# Antibody substitutions against a Bacteriovoracaceae heavy-metal-associated domain

A phenylalanine lying between two cysteines, near the start of a helix, was the landmark of this site. It belonged to the target, a heavy-metal-associated domain-containing protein from Bacteriovoracaceae, and the binder was an antibody Fv. All structures and binding outcomes described here were computed, and none was measured.

Target sequence: MNKMVLVLSLIFSQSIFAAGKIDITVKGMVCSFCSQGITKKFKEEGVKDVKVDLTNHLVSLELADNQKLDNARIETILKDSGYGVEKIEIK

Starting heavy and light chains: VH: QVQLQESGPGLVKPSETLSLTCTVSGYSISSGEIWGWIRQPPGKGLEWIGSILNEDVTFYNPSLKTRVTISVDTSKNQFSLKLSSVTAADTAVYYCARYGLGSEGDPDDHGNAFDIWGQGTMVTVSS VL: QSALTQPPSASGSPGQSVTISCTGTSSDIGGNNFVSWYQQHPGKAPKLMIYEVSKRASGVPDRFSGSKSGNTASLTVSGLQAEDEADYYCSSIDSSDVYVFGGGTKLTVL

Co-folded model of the target and the binder:
Amino acid sequence: MNKMVLVLSLIFSQSIFAAGKIDITVKGMVCSFCSQGITKKFKEEGVKDVKVDLTNHLVSLELADNQKLDNARIETILKDSGYGVEKIEIK
Amino acid sequence: QVQLQESGPGLVKPSETLSLTCTVSGYSISSGEIWGWIRQPPGKGLEWIGSILNEDVTFYNPSLKTRVTISVDTSKNQFSLKLSSVTAADTAVYYCARYGLGSEGDPDDHGNAFDIWGQGTMVTVSS
Amino acid sequence: QSALTQPPSASGSPGQSVTISCTGTSSDIGGNNFVSWYQQHPGKAPKLMIYEVSKRASGVPDRFSGSKSGNTASLTVSGLQAEDEADYYCSSIDSSDVYVFGGGTKLTVL
């Protein structure tokens, strides 16, 4: 009698799953000349690819295989480049 | 220490092409910074001409864009300016400069500004 | 005709403070944090003093400070010294990838 099945605790393990792509909505990114620092700093961090969408204020990262890049590090990189972070979305 | 040095003819005839070279020493031109040309007519202010990241990525002042070419030669650690069809209005001191993008761990790489300048070279356009 | 408006001159006595304004638009000063200030002594190349609105370049004394509010950036030089007598240029990048300078301010130390 009385063992409830605990299903939901295993779902939290999926959030550790390394996403290959991260989307960042950036504040203050209005020109391609001034966004070059973002590209440089994320390349120095070892990401595979960086795409900048000035219209949507969006930086899209493609992580390298087995690369981990947490939100605190992303915020530090952008803050040190003179930008704010509005949102980080792991894909 | 990083140093930038402009070189080229100090006198150019009207309608000809102004051609300058900036030699970078103490730093690799292909390290991912942006390299720029700025000019200053005698007694006047600074005017940005254009900048180059690499052979595929250049930025030009729209007022000069039809007459300006900036290029890089990584084998010589140099970048260059060509300004065609010059007039007396192009008489100025011409500076080359590094536009720093800010590298983490390098406090001398000042982000998002022209942080290292050459001494400048005077170019006179005279008929 | 510079894209950024500075007063053509400013002055102060030794030991005083002076503030130089730089007014642009929401497309440049108001649109990003890439405001810089350059000092130029006669016959010399410009020298970076302030970058990213308020950060001092290496070797620049802390009596130089920068700020912005809305579309106006400001350079404040406190504790004025004779060697501060120079031309000062602000700069920004606009939303069209154009690097723009102010018209310059001649600072005189009385």

Numbering runs sequentially along each chain. Residues marked heavy or light belong to the antibody.

In the starting model, both chains surrounded target Phe33. Heavy-chain loops reached along its helix to target Lys40 and Glu44, while the light chain met target Cys31, Cys34, Gly82 and Tyr83. Each trial was made on, and compared with, the best design so far, called the template.

## 1. Light Ser95

Valine went in place of light Ser95, a CDR-L3 residue that only grazed target Val30 and Cys31. The predicted effect was negligible, and serine stayed. Valine did pack against target Val30, but this small hydrophobic contact apparently added little.

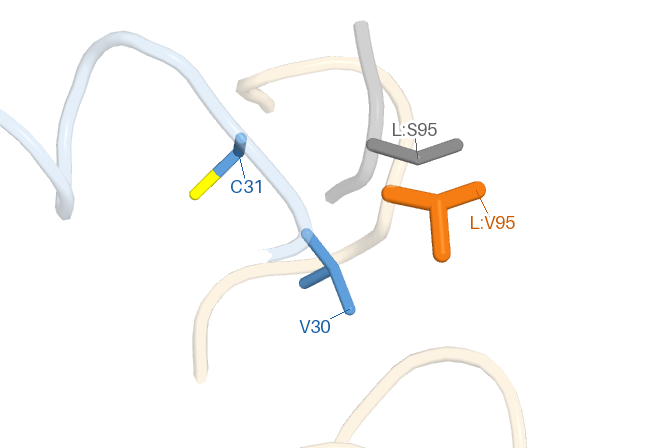
Valine in place of light Ser95 near target Val30 and Cys31, with the old side chain gray, the new one orange and target residues blue. The close-ups each come from a single predicted structure, whose polar contacts are dashed; the discussion ignores those that don't recur across predictions.

## 2. Heavy Glu33 and Ser103

This trial combined aspartate in place of heavy Glu33 (CDR-H1) with asparagine in place of heavy Ser103 (CDR-H3). The glutamate had packed and formed a salt bridge with target Lys40, and the serine had hydrogen-bonded to target Lys40 and Glu44.

The pair was expected to hurt and was dropped. No reliable binding pose emerged. Aspartate may have been too short or asparagine too bulky, but their effects could not be separated.

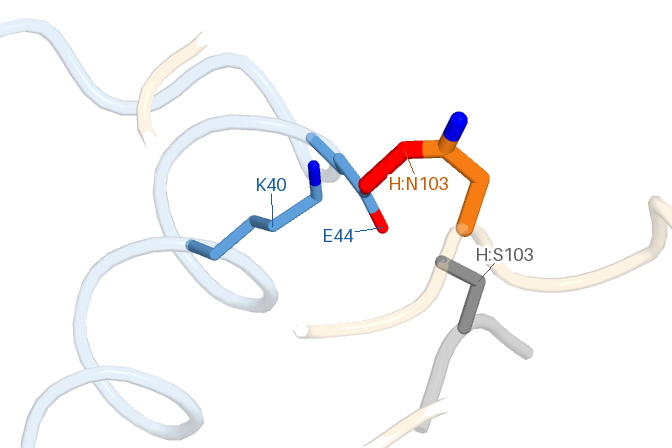
Asparagine in place of heavy Ser103, with target Lys40 and Glu44.

## 3. Light Asp97

Glutamate was tried in place of light Asp97 in CDR-L3. The aspartate had rested against target Ser32 and Phe33, hydrogen-bonding to both backbones and to the serine side chain.

A predicted loss left the template unchanged, and the variant could not be placed with confidence. Aspartate is well suited to accepting hydrogen bonds from backbone amides at the start of a helix, and the longer glutamate probably overshot them.

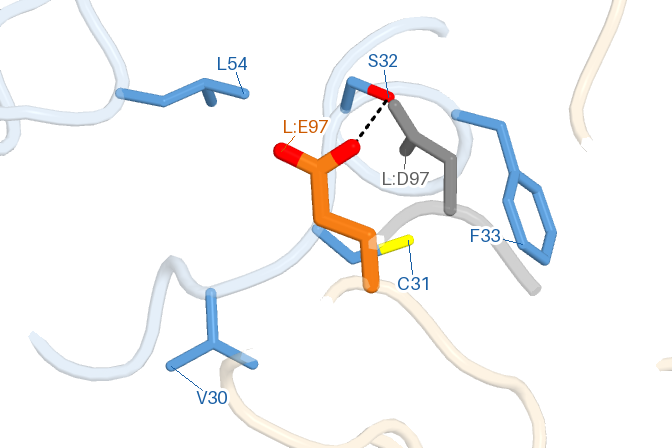
Glutamate in place of light Asp97, with target Val30, Cys31, Ser32, Phe33 and Leu54.

## 4. Light Asp97

Next came threonine in place of light Asp97, the residue bonded to target Ser32 and Phe33. This too was expected to hurt, and it gave no dependable pose. Since neither a longer acid nor a short neutral side chain served, the position seemed to need both the length and the carboxylate of aspartate, which stayed.

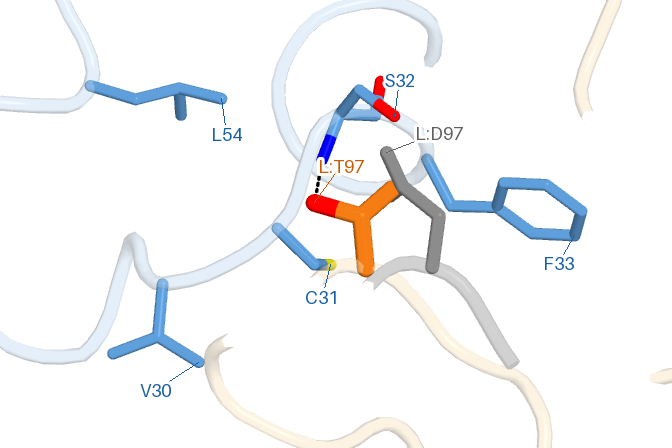
Threonine in place of light Asp97, with target Val30, Cys31, Ser32, Phe33 and Leu54.

## 5. Heavy Gly105

Tyrosine was put in place of heavy Gly105, a CDR-H3 residue with no consistent target contact. The result was a predicted gain, and the variant became the template.

The tyrosine packed against target Glu44 and Glu45 and hydrogen-bonded to target Glu45 and Arg73. Neighboring heavy Glu104 gained packing and a salt bridge with target Lys41, plus a backbone hydrogen bond to target Glu44, while heavy Ser103 lost its bond to target Lys40. A ring with a polar tip likely suited this charged patch by covering surface while still offering hydrogen bonds.

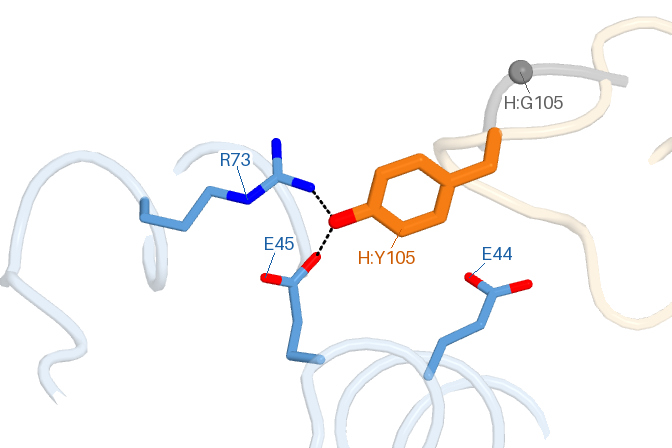
Tyrosine in place of heavy Gly105, with target Glu44, Glu45 and Arg73.

## 6. Heavy Ile34

The substitution was proline in place of heavy Ile34, which packed against target Phe33 and Gln36 from CDR-H1. It was expected to hurt and was not kept.

Proline still met target Phe33, now joined by heavy Ser51, but it lost target Gln36. The salt bridge from heavy Glu33 to target Lys40 also disappeared, suggesting that proline's constrained backbone had displaced its neighbor.

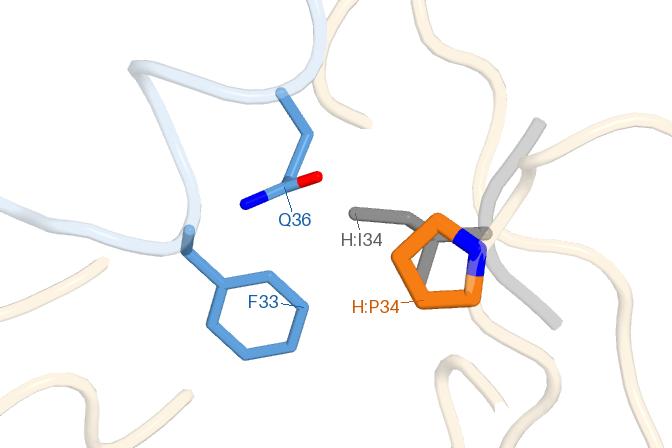
Proline in place of heavy Ile34, with target Phe33 and Gln36.

## 7. Heavy Ser31

Threonine went in place of heavy Ser31, a CDR-H1 residue without lasting target contact. Predicted binding was about the same, so the template stood. Threonine also stayed clear of the target, and although heavy Tyr105 no longer packed against target Glu45, that carried no evident cost.

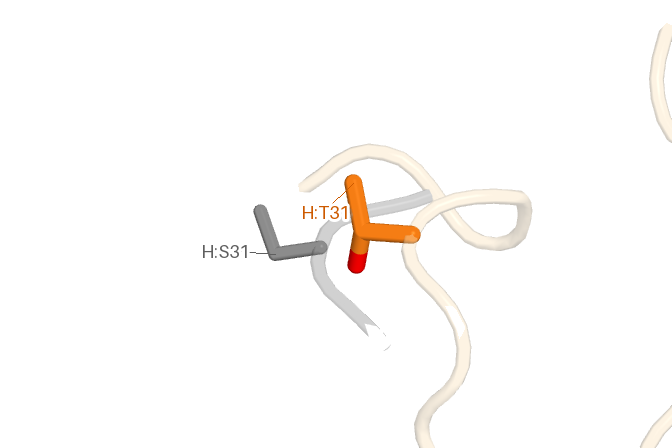
Threonine in place of heavy Ser31, with no target residue near enough to be drawn.

## 8. Heavy Gly32

This trial placed tyrosine in place of heavy Gly32, also in CDR-H1 and not steadily touching the target. It was expected neither to help nor to hurt, and glycine remained. The ring lay against target Gln36, Lys40 and Lys43. Perhaps covering these flexible polar side chains earned little without accompanying hydrogen bonds.

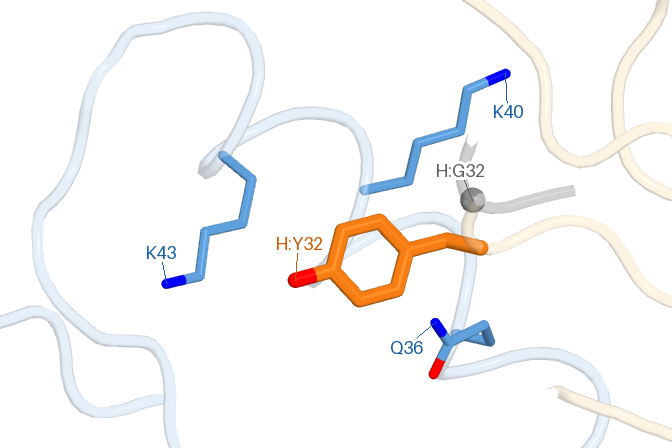
Tyrosine in place of heavy Gly32, with target Gln36, Lys40 and Lys43.

## 9. Heavy Ser103

Leucine was tested in place of heavy Ser103, which in the template hydrogen-bonded to target Glu44. A large predicted loss ruled it out, and no trustworthy pose was found. Leucine could not make that bond and may have crowded the charged surface. A need for a small polar residue would also fit trial 2, although two positions changed there.

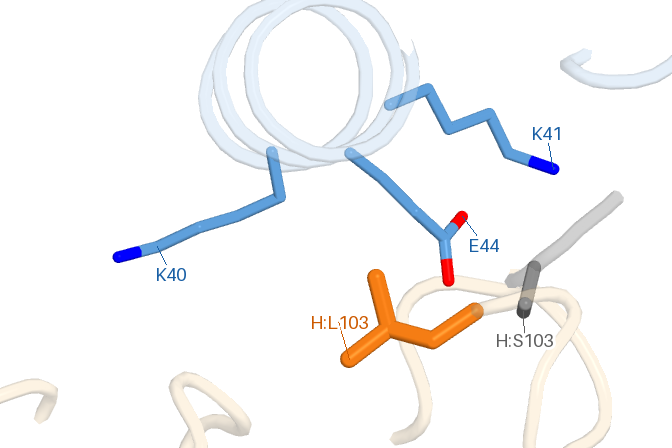
Leucine in place of heavy Ser103, with target Lys40, Lys41 and Glu44.

## 10. Heavy Glu104

Aspartate went in place of heavy Glu104 in CDR-H3. The glutamate had formed salt bridges with target Lys41 and Arg73 and a backbone hydrogen bond with target Glu44. It had also packed against target Lys41, Arg73, Ile77 and Asp80, despite sharing the last one's charge.

The shorter acid was expected to hurt and was set aside. The salt bridges survived, but the packing and backbone bond did not, and heavy Tyr105 lost its packing on target Glu45 and its bond to target Arg73. Length evidently mattered as well as charge.

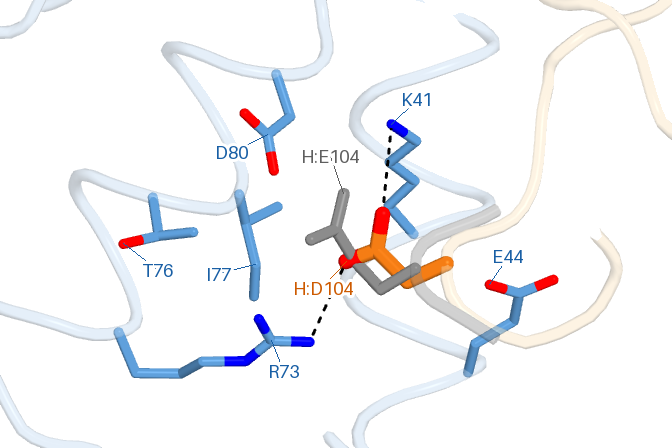
Aspartate in place of heavy Glu104, with target Lys41, Glu44, Arg73, Thr76, Ile77 and Asp80.

## 11. Heavy Gly102

Aspartate was introduced in place of heavy Gly102, whose backbone in CDR-H3 hydrogen-bonded to target Lys40. The predicted loss was large, and glycine was retained.

Aspartate formed a salt bridge with target Lys41 but gave up the backbone bond. Heavy Glu104 lost its packing against target Lys41 and Ile77 and moved from near target Asp80 toward another like charge, target Glu45. New hydrogen bonds from heavy Ser31 and Tyr105 did not compensate. Adding a side chain probably forced the loop out of a shape that glycine allowed.

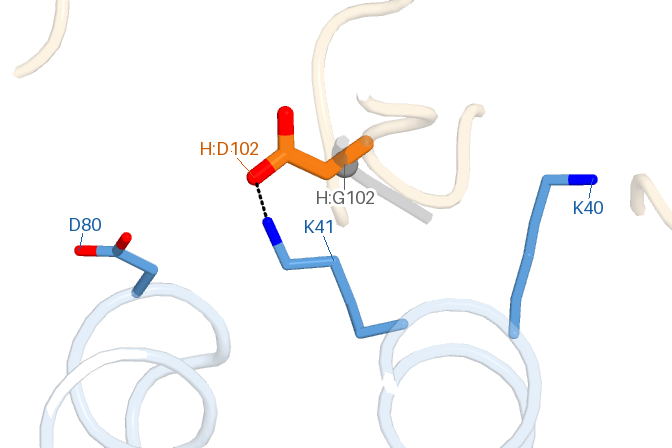
Aspartate in place of heavy Gly102, with target Lys40, Lys41 and Asp80.

## 12. Light Asn33

The variant carried tyrosine in place of light Asn33, a CDR-L1 residue that packed against target Gly82 and hydrogen-bonded to its backbone. This brought a predicted loss and was discarded. Tyrosine kept the packing without the bond, so the exposed backbone seemed to prefer a compact amide partner.

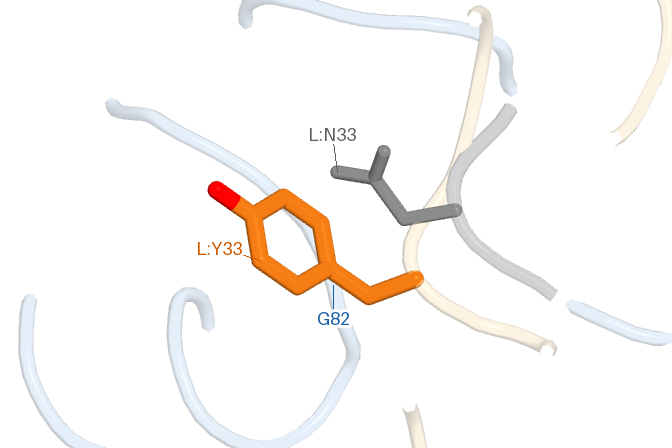
Tyrosine in place of light Asn33, with target Gly82.

## 13. Heavy Leu101

Isoleucine was tried in place of heavy Leu101, which lay across target Gln36, Gly37 and Lys40 from CDR-H3. It was expected to hurt badly, and leucine stayed.

The contacts did not explain this. Isoleucine touched the same residues, and the lost packing of heavy Tyr105 on target Glu45 had been harmless in trial 7. Branching closer to the backbone may have strained the loop.

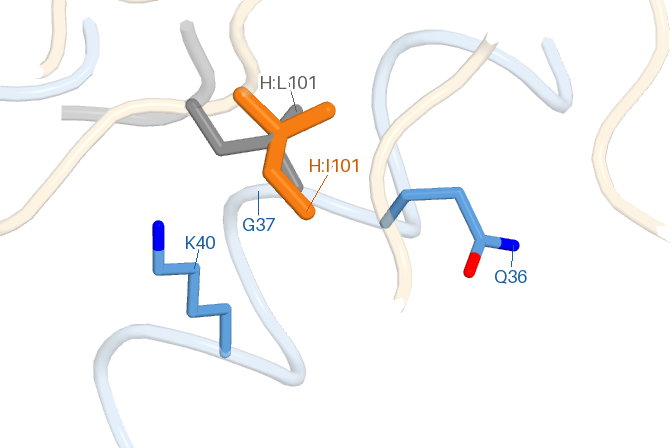
Isoleucine in place of heavy Leu101, with target Gln36, Gly37 and Lys40.

## 14. Light Asp94 and Tyr99

CDR-L3 received leucine in place of light Asp94, which just brushed target Cys31, and arginine in place of light Tyr99, which packed against target Phe33. Together they left predicted binding essentially level, and neither was adopted.

Leucine made no persistent contact. Arginine packed against target Phe33, as did heavy Ser51, so its long side chain may have partly stood in for the ring. Packing was lost between heavy Ile34 and target Gln36, light Ile93 and target Cys34, and light Asp97 and target Phe33.

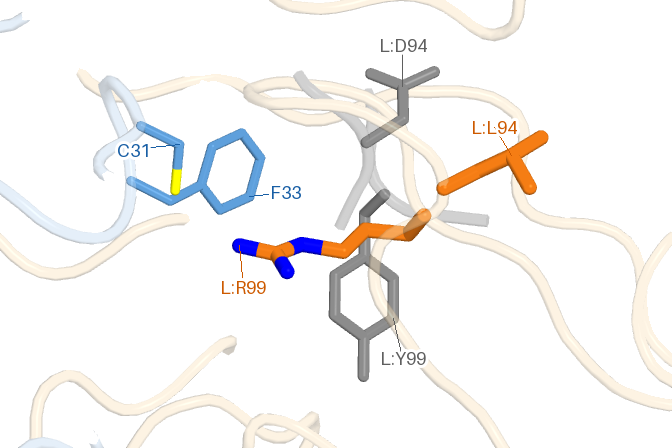
Leucine in place of light Asp94 and arginine in place of light Tyr99, with target Cys31 and Phe33.

## 15. Heavy Ser51 and Gly102

Arginine in place of heavy Ser51 (CDR-H2) was paired with glutamate in place of heavy Gly102. The serine had lightly touched target Phe33, and the glycine backbone had bonded to target Lys40.

The outcome was a large predicted loss, with no convincing pose, and the template was kept. Arginine may have crowded the phenylalanine's pocket, though trial 11 suggested that an acid replacing the glycine could have been enough.

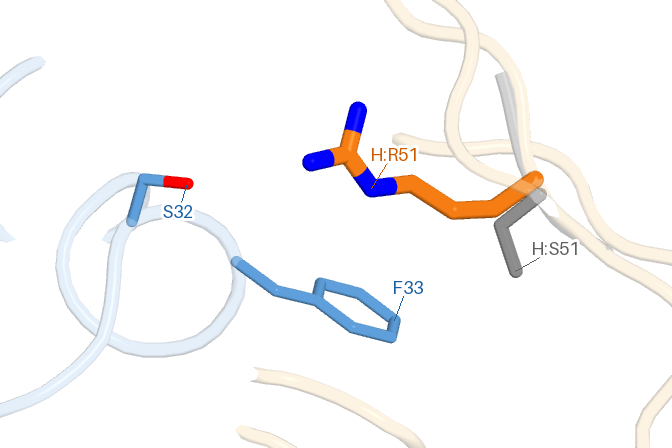
Arginine in place of heavy Ser51, laid onto the earlier design's pose, with target Ser32 and Phe33.

## 16. Heavy Phe59 and Tyr99

This trial joined tyrosine in place of heavy Phe59 (CDR-H2) with phenylalanine in place of heavy Tyr99 (CDR-H3). Both old rings had packed against target Phe33, and heavy Phe59 also against target Ser32.

The combination was expected to help and became the template. Both new rings kept that packing. Heavy Tyr59 added hydrogen bonds to target Ser32 and Gln36, while light Asp97 lost its bond to the target Ser32 side chain. A hydroxyl may have been more useful at the pocket's polar rim than at heavy position 99, but neither substitution was tested alone.

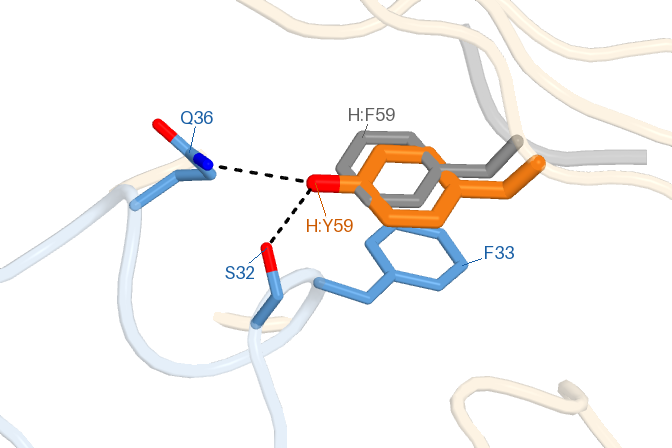
Tyrosine in place of heavy Phe59, with target Ser32, Phe33 and Gln36.

## 17. Light Glu52

Glutamine went in place of light Glu52, a CDR-L2 residue in marginal contact with target Asp80 and Ser81. A predicted gain made this the new template.

Glutamine hydrogen-bonded to the backbone of target Asp80. Heavy Asn112 gained packing and a hydrogen bond to the backbone of target Cys34, and light Phe34 reached target Ser81, though light Asn33 stopped packing on target Gly82. The amide likely helped by supplying a hydrogen-bond donor and removing a negative charge near an acidic residue.

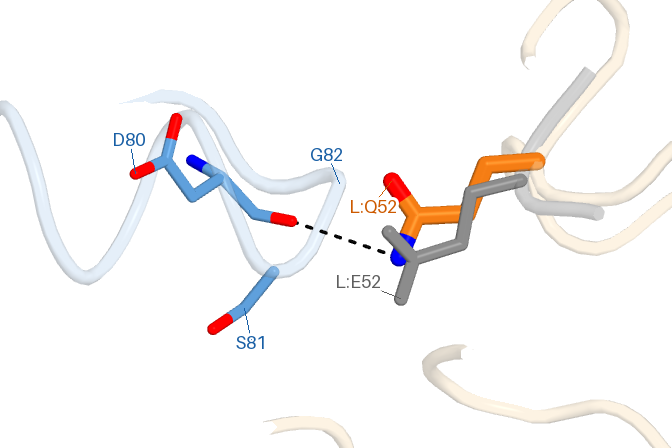
Glutamine in place of light Glu52, with target Asp80, Ser81 and Gly82.

## 18. Heavy Glu104 and light Ser95

Proline in place of heavy Glu104 came with asparagine in place of light Ser95. In this template the glutamate packed against target Lys41, Ile77 and Asp80, formed a salt bridge with the lysine and bonded through its backbone to target Glu44. The serine skimmed target Val30 and Cys31.

The pair was expected to hurt and was not carried forward. Proline retained only the packing on target Lys41, heavy Tyr105 slipped off target Glu45, and asparagine packed against target Val30. Trials 1 and 10 made losing the glutamate the likelier cause, without proving it.

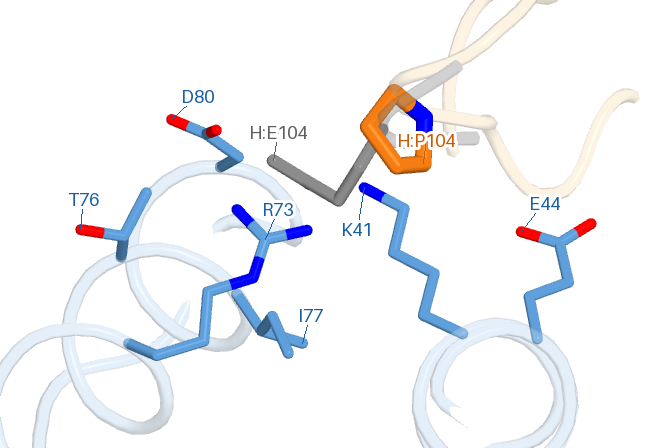
Proline in place of heavy Glu104, with target Lys41, Glu44, Arg73, Thr76, Ile77 and Asp80.

## The best design and what the target favored

The best design came from trial 17 and carried heavy Tyr59, Phe99 and Tyr105 with light Gln52. It represented a large predicted gain over the start, with a confidently modelled interface.

Final heavy and light chains: VH: QVQLQESGPGLVKPSETLSLTCTVSGYSISSGEIWGWIRQPPGKGLEWIGSILNEDVTYYNPSLKTRVTISVDTSKNQFSLKLSSVTAADTAVYYCARFGLGSEYDPDDHGNAFDIWGQGTMVTVSS VL: QSALTQPPSASGSPGQSVTISCTGTSSDIGGNNFVSWYQQHPGKAPKLMIYQVSKRASGVPDRFSGSKSGNTASLTVSGLQAEDEADYYCSSIDSSDVYVFGGGTKLTVL

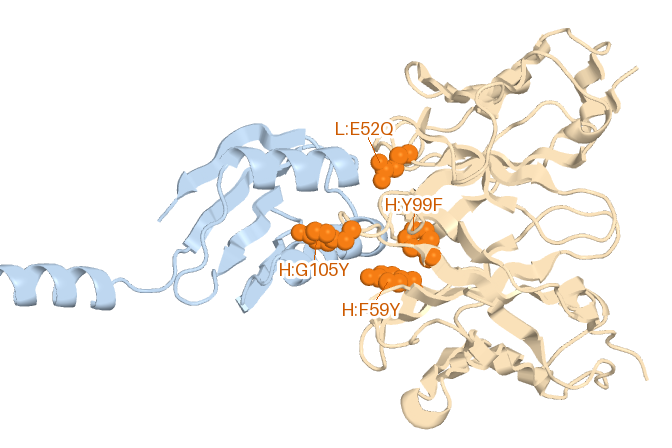
The whole final complex, with the target pale blue, the binder pale orange and side chains differing from the start as orange spheres.

The predictions favored a largely hydrophobic pocket around target Phe33, lined by heavy Ile34, Trp48, Tyr59 and Phe99 and light Ile93. At its rim, they favored aspartate at light 97 for the backbone of target Ser32 and Phe33. Around target Asp80 and Gly82, they favored neutral amides that could bond to backbone, namely light Gln52 and Asn33.

Along the helix, heavy Glu33 and Asp109 paired with target Lys40. The preferred CDR-H3 had leucine at 101 over target Gly37, glycine at 102, serine at 103 for target Glu44, a full-length glutamate at 104 for target Lys41, and tyrosine at 105 reaching target Glu45 and Arg73.

The predictions argued against added bulk at heavy 102 and 103, proline at heavy 34, and an aromatic ring at light 33. Even conservative substitutions were costly at heavy 101, heavy 104 and light 97, while extra packing alone at heavy 32 or light 95 brought no clear benefit. The favored designs added well-placed hydrogen bonds while preserving the existing fit.